Researcher: The target is 4a-hydroxytetrahydrobiopterin dehydratase from Paracoccus liaowanqingii.

Target sequence: MRGRPAMSTAPAPSAWTRSATGARGAGSATTCWRWPRRCCDGPPREMPMTHPDPAAPDLASRTCTPCAAGTAPHDAATADRMLAGLTGWRMSDDARAITRRLEVKGFAKAVELANLAAWLGNRQGHHPDIAFGWGYCAVTFTTHAAGGLTDNDFICAARLDALLA

Starting binder: QSLNEKMDEFMEPYIKQLKKNLESDDDEETEKKMLELYAKHGDPEVAQFFILPYILKKKGYEIKFKQ

Backbone model:
Amino acid sequence: MRGRPAMSTAPAPSAWTRSATGARGAGSATTCWRWPRRCCDGPPREMPMTHPDPAAPDLASRTCTPCAAGTAPHDAATADRMLAGLTGWRMSDDARAITRRLEVKGFAKAVELANLAAWLGNRQGHHPDIAFGWGYCAVTFTTHAAGGLTDNDFICAARLDALLA
Amino acid sequence: QSLNEKMDEFMEPYIKQLKKNLESDDDEETEKKMLELYAKHGDPEVAQFFILPYILKKKGYEIKFKQ
């Protein structure tokens, strides 16, 4: 049987794929949580049965809604479920923010990605923090009024991904 | 036409060009393509919200808007 590289190189997995305890899993379990669900989402620790991913395309079609002061942020488990439908987004260590770092060549692309993220934030009434430089643009969503993550953060992340798809 | 409507109309060709630029390693060609985009599809009111036109102006480029 002629094998191909069977699996992609199961890199830093999401919370669902922490069972990738191979060489990197055990010693980097904490590191894997810092790099969740990155580009190489390998098989999760447990495959989701038939349940739809709550961050499926419906999320990108939703519109952000105003968030009143005192709105409770999502707990980490809820945020993890919503994040599982996104590709390339990483949750902060305190589970209060999500970030996508886009690697590009040069500076002009990074600047134009920052402009796109800013425009999206204005259109949704929900603004990201944006950092960019030569070779990268990093977009972070959090809901200051809630002190953490709300549906709006995941809606905007999904919309950005859809614009770039 | 409102500013929001102008921005929405501009963003369609903007995103198309940005996605093409992301496939290229040539940063100067990216600058040139975006300059052409701002000139063809933008106007001064729209351009004030983008960083790259400002950088290109400091590099000595003049963006002549079609409108």

Modeller: Every structure here is computed, and every effect reflects how a prediction rates the interface, with nothing measured.

Researcher: What does P44→K do in the binder's third helix?

Modeller: It scores level with the starting design, which remains the incumbent. The pose shifts, but neither proline nor lysine makes lasting contact with the target.

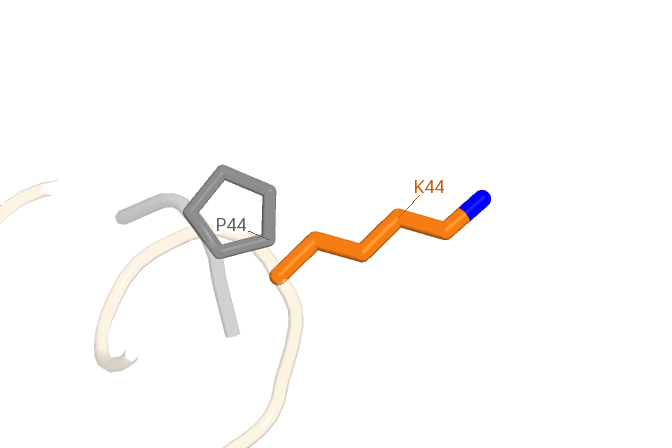
P44→K, with the old side chain gray, the new one orange, and no target residue (blue in close-ups) near enough to draw. Only one of the repeated predictions is pictured each time, with dashes for its possible hydrogen bonds; the discussion ignores those that don't recur across predictions.

Researcher: What about I51→A + L52→Q in helix 4?

Modeller: The pair scores far below the incumbent. Alanine loses isoleucine's packing against target V111 and F132, and the backbone hydrogen bond to N115. Glutamine gives up leucine's contact with target E112 and only grazes A10, P11 and A12. Hydrophobic bulk probably matters here, though the two effects cannot be separated.

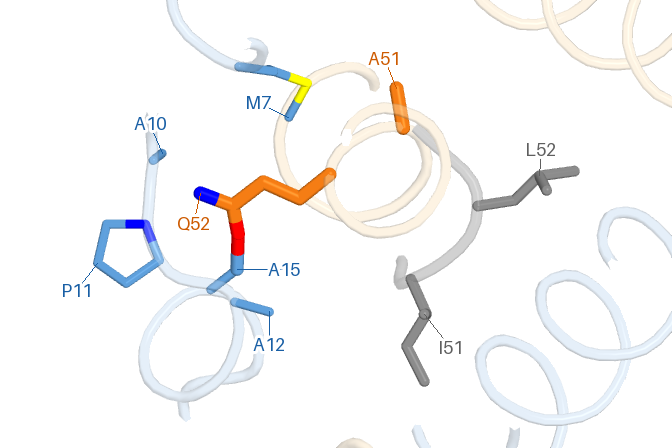
I51→A + L52→Q, with target M7, A10, P11, A12 and A15.

Researcher: And N21→S + F50→Y, in helix 1 and the loop before helix 4?

Modeller: Predicted binding is much weaker. Position 21 still brushes target K109, and tyrosine rests against target N115 as phenylalanine does. The pose moves, but these contacts do not explain the drop.

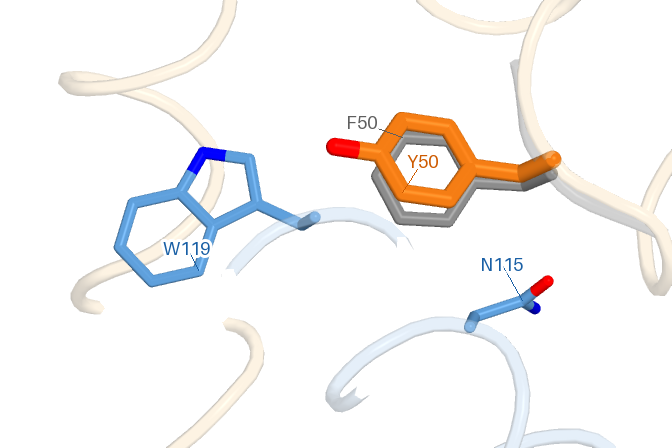
F50→Y, with target N115 and W119.

Researcher: How does D27→E fare, at the start of helix 2?

Modeller: It scores about the same, so aspartate stays. The longer glutamate keeps contact with target G106 but loses the hydrogen bonds to the F107 and A108 backbone. Binder Y14 gains a hydrogen bond to target N115, which may partly compensate.

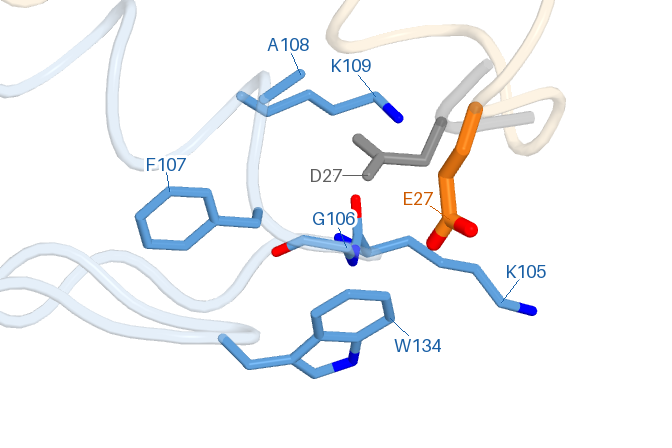
D27→E, with target K105 through K109 and W134.

Researcher: What comes of K20→E in helix 1?

Modeller: It scores above the incumbent and replaces it. Neither residue steadily touches the target, but the pose shifts and binder I55 meets target F107. The charge reversal presumably acts indirectly.

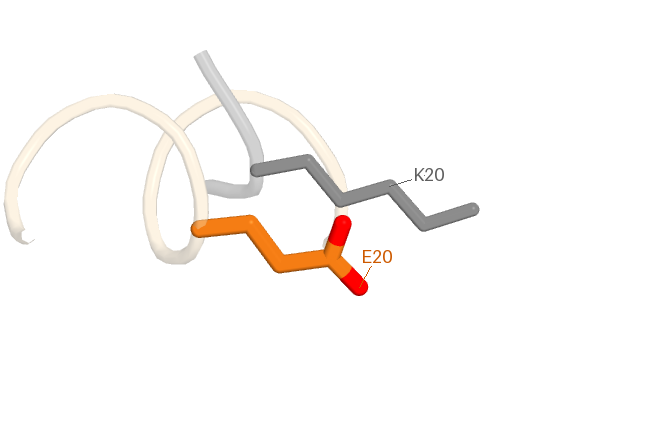
K20→E, with no target residue close enough to show.

Researcher: With E20 in place, what does F50→R do?

Modeller: That design is predicted to bind much more weakly. Arginine only skims target N115, and binder I51, L52 and I55 lose contact with target F132, E112 and F107, respectively. A flexible, charged side chain may support the adjoining helix less well than a phenyl ring.

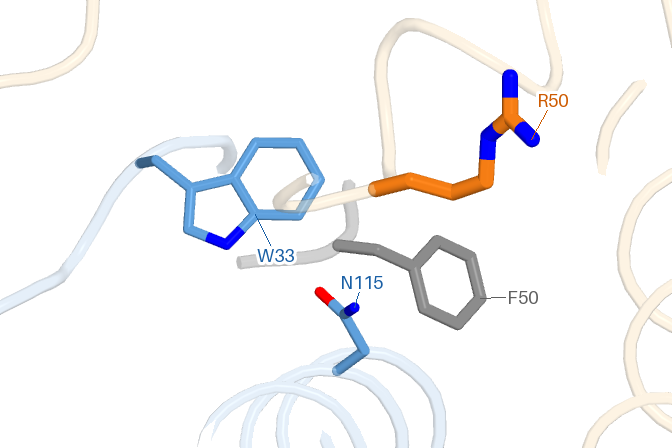
F50→R, with target W33 and N115.

Researcher: And D26→Y, in the loop after helix 1?

Modeller: It scores far below the incumbent. Either residue hardly reaches target K109, yet the pose changes, separating binder L52 from target E112 and binder I55 from target F107. Aspartate may help shape the loop; its own contacts offer no explanation.

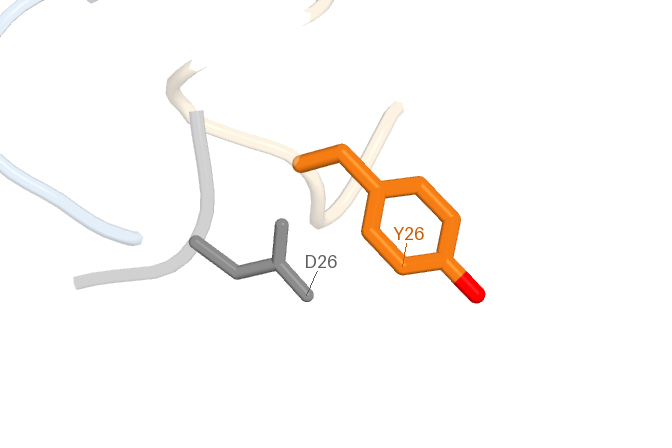
D26→Y, with no target residue within drawing range.

Researcher: What about L52→M + Y61→K, in helix 4 and the loop beyond?

Modeller: Together they are predicted to bind more tightly, and both carry forward. Leucine lies against target A108 and E112, whereas methionine lies against A108 and V111, a nonpolar patch that may suit its flexible chain. Position 61 has no stable contact either way, but this round cannot divide the credit.

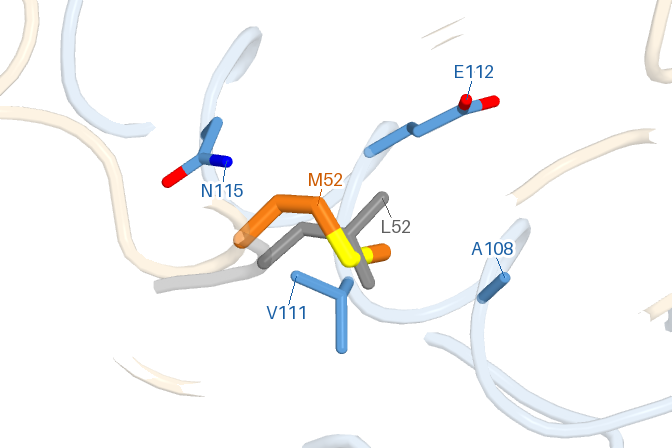
L52→M, with target A108, V111, E112 and N115.

Researcher: How does P44→K fare on this background?

Modeller: Here it scores below the incumbent. Position 44 still has no lasting partner, but the pose shifts and binder M52 loses target A108. A substitution that is neutral in one design can be costly in another.

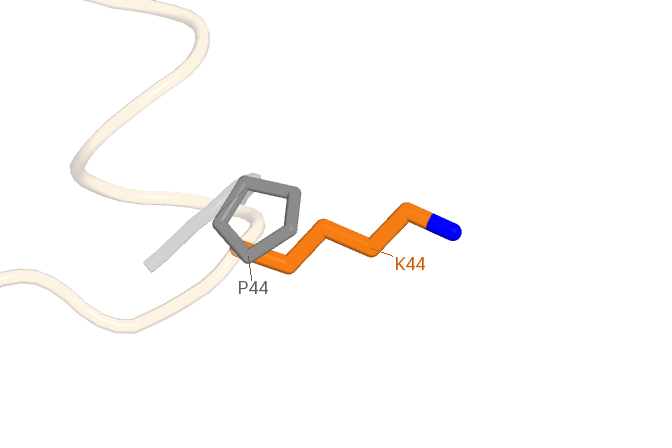
P44→K, with no target residue near enough to appear.

Researcher: What does K58→A do in helix 4?

Modeller: It scores above the incumbent and is kept. Neither residue holds a target contact, but binder F49 gains a backbone hydrogen bond to target N115, and M52 adds contact with target E112. Alanine favors helices and may help this segment settle.

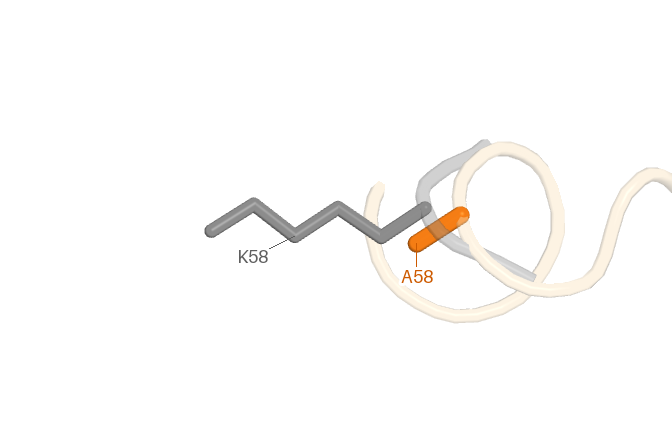
K58→A, with no target residue close enough to draw.

Researcher: And F50→T, in the loop?

Modeller: Much weaker binding is predicted. Threonine still meets target N115, but binder Y14 loses a hydrogen bond to target E112, and D27 loses its hold on target G106 and F107. The small polar residue may seat the binder differently.

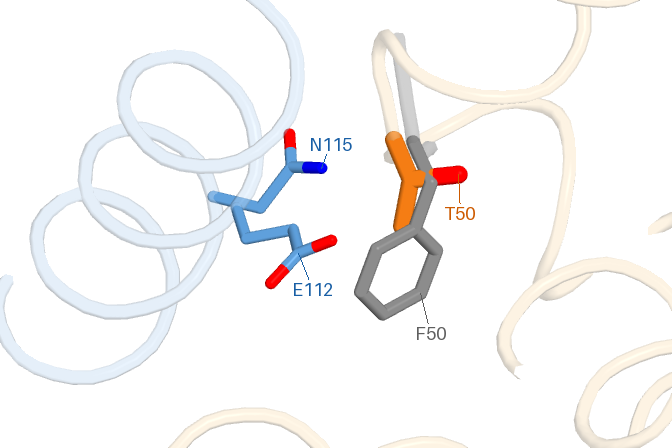
F50→T, with target E112 and N115.

Researcher: What happens with D27→F?

Modeller: It scores far below the incumbent. The ring lies against target K105 and G106 but cannot accept hydrogen bonds from the F107 and A108 backbone. Glutamate also loses those bonds, without penalty in its round, so the likelier problem is exchanging an acid for a bulky hydrophobe near target K105 and K109.

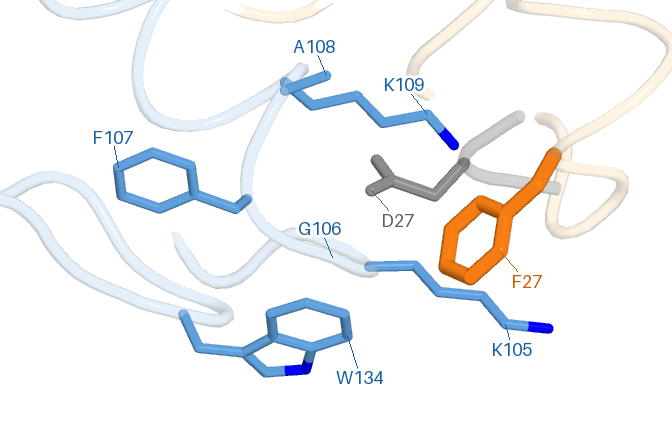
D27→F, with target K105 through K109 and W134.

Researcher: What about F50→Y alone?

Modeller: It is predicted to bind more weakly. Contact with target N115 persists, but binder Y38 and M52 both lose target E112. Tyrosine, threonine and arginine are all more polar than phenylalanine, which suggests that this position prefers a nonpolar ring.

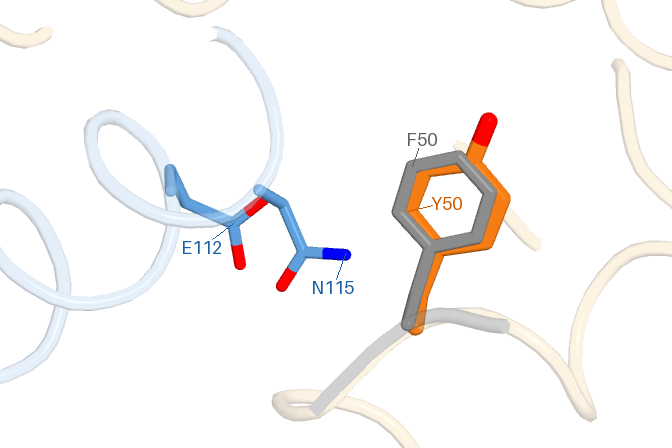
F50→Y, with target E112 and N115.

Researcher: How does D8→E fare in helix 1?

Modeller: It scores below the incumbent. Aspartate only grazes target W119 and R123, while the longer glutamate reaches R123 and forms a salt bridge. That looks favorable, so the contacts leave the decline unexplained.

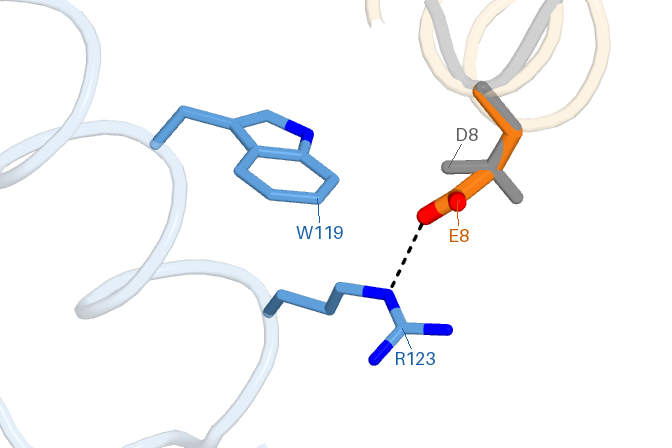
D8→E, with target W119 and R123.

Researcher: And M52→L, restoring the original residue?

Modeller: The reversal scores far below the incumbent. Methionine spans target A108, V111 and E112, while leucine keeps only A108. Binder Y14 and Y38 also lose hydrogen bonds to E112. With K61 unchanged, this isolates a contribution from methionine, whose unbranched chain probably fits the surface better.

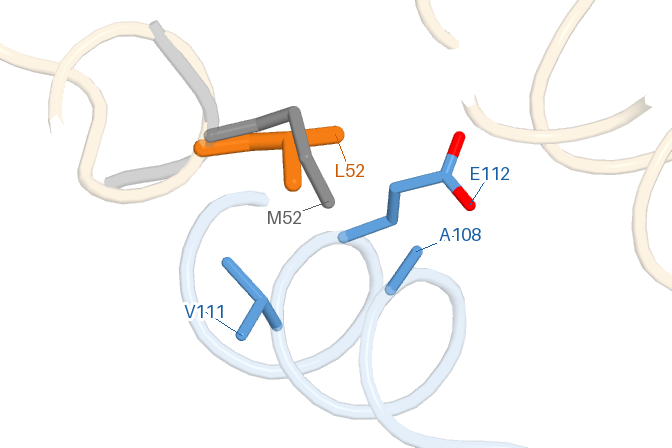
M52→L, with target A108, V111 and E112.

Researcher: What does Y14→D do in helix 1?

Modeller: Binding is expected to be much weaker. Tyrosine leans on target E112 and hydrogen-bonds to both its side chain and its backbone. Aspartate keeps none of this, being much shorter and possibly repelled by the like charge.

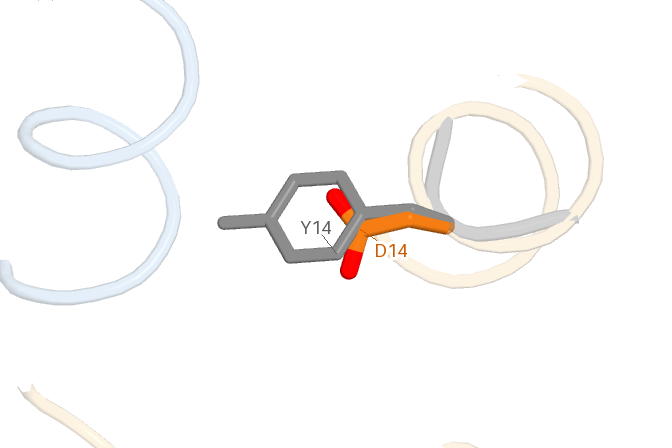
Y14→D, with no target residue near enough to show.

Researcher: And the uncharged Y14→S?

Modeller: It also scores far below the incumbent. Serine likewise loses target E112, and both substitutions cost binder Y38 and F49 their hydrogen bonds to the target. Losing tyrosine's reach and ring therefore seems a better explanation than charge alone.

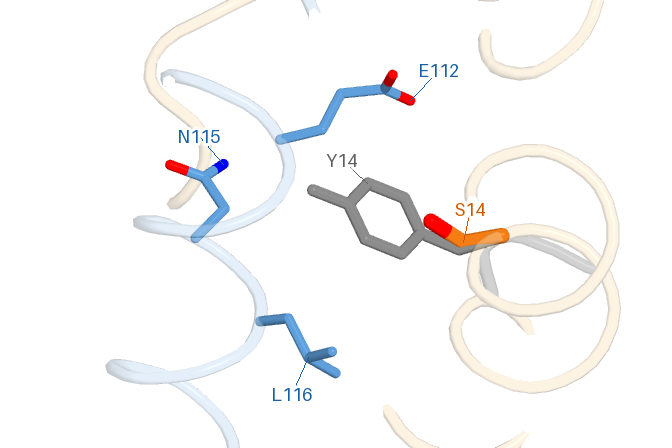
Y14→S, with target E112, N115 and L116.

Researcher: What about K19→F + Y38→H, in helices 1 and 2?

Modeller: The pair is predicted to bind more weakly. Lysine lies along target L164 and hydrogen-bonds to the backbone of the terminal A165, whereas phenylalanine only brushes them. Histidine, shorter than tyrosine, loses the hydrogen bond to target E112. Either loss could be responsible.

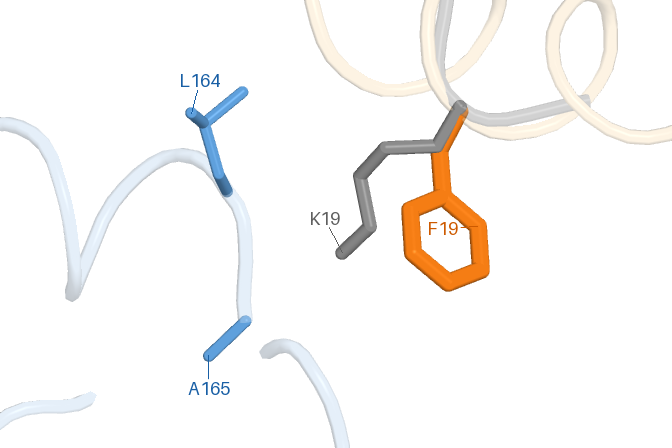
K19→F, with target L164 and A165.

Researcher: And K19→F + Y38→R?

Modeller: That scores far below the incumbent. Phenylalanine now rests against target L164 and A165 but cannot replace lysine's hydrogen bond. Arginine scarcely engages target E112 despite its opposite charge, and binder I15, F49 and M52 lose contacts too. Again, neither substitution is isolated.

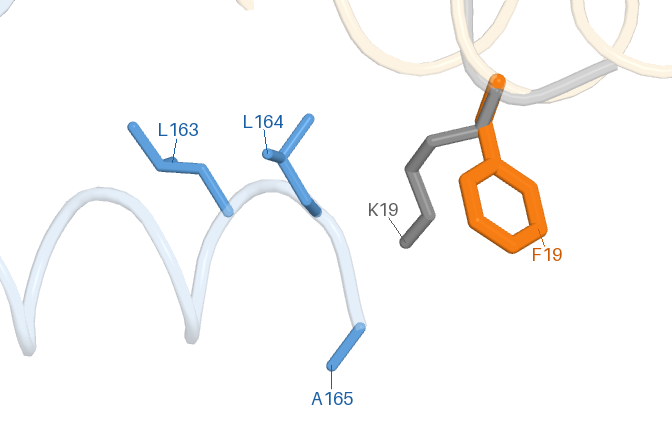
K19→F, with target L163, L164 and A165.

Researcher: Which design is best overall?

Modeller: The one carrying K20→E + L52→M + K58→A + Y61→K. It scores far above the start, and its interface is predicted with confidence.

Its sequence is: QSLNEKMDEFMEPYIKQLKENLESDDDEETEKKMLELYAKHGDPEVAQFFIMPYILKAKGKEIKFKQ

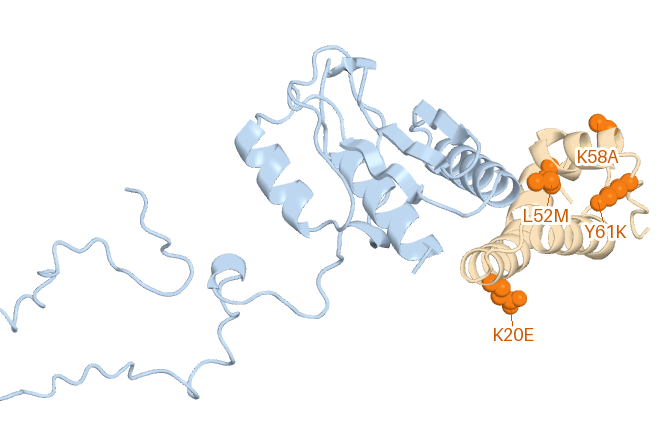
The whole final complex, with the target pale blue, the binder pale orange and side chains that differ from the start as orange spheres.

Researcher: What does this target want from a binder?

Modeller: The predictions favor hydrophobic packing along the target helix from F107 to W119, with hydrogen bonds to K109, E112 and N115. Target E112 takes those bonds from binder Y14 and Y38, and the case for tyrosine is clearest at 14. Binder M11, I15 and L18 cover target W119, L116, L163 and L113, although no round varies them.

Further along the binder, the predictions favor phenylalanine at 50 against target N115, methionine at 52 across A108, V111 and E112, and probably a bulky hydrophobe at 51 against V111 and F132. At the edges, they favor an acid at binder 27 near target G106, aspartate at binder 26, and possibly lysine at binder 19 for the target's C-terminus. Binder E20 and A58 appear to help indirectly.

They argue against short side chains at 14, polar replacements at 50, leucine at 52, and aromatic rings at 26 or 27. Nor does an extra salt bridge guarantee tighter predicted binding, as glutamate at binder 8 shows.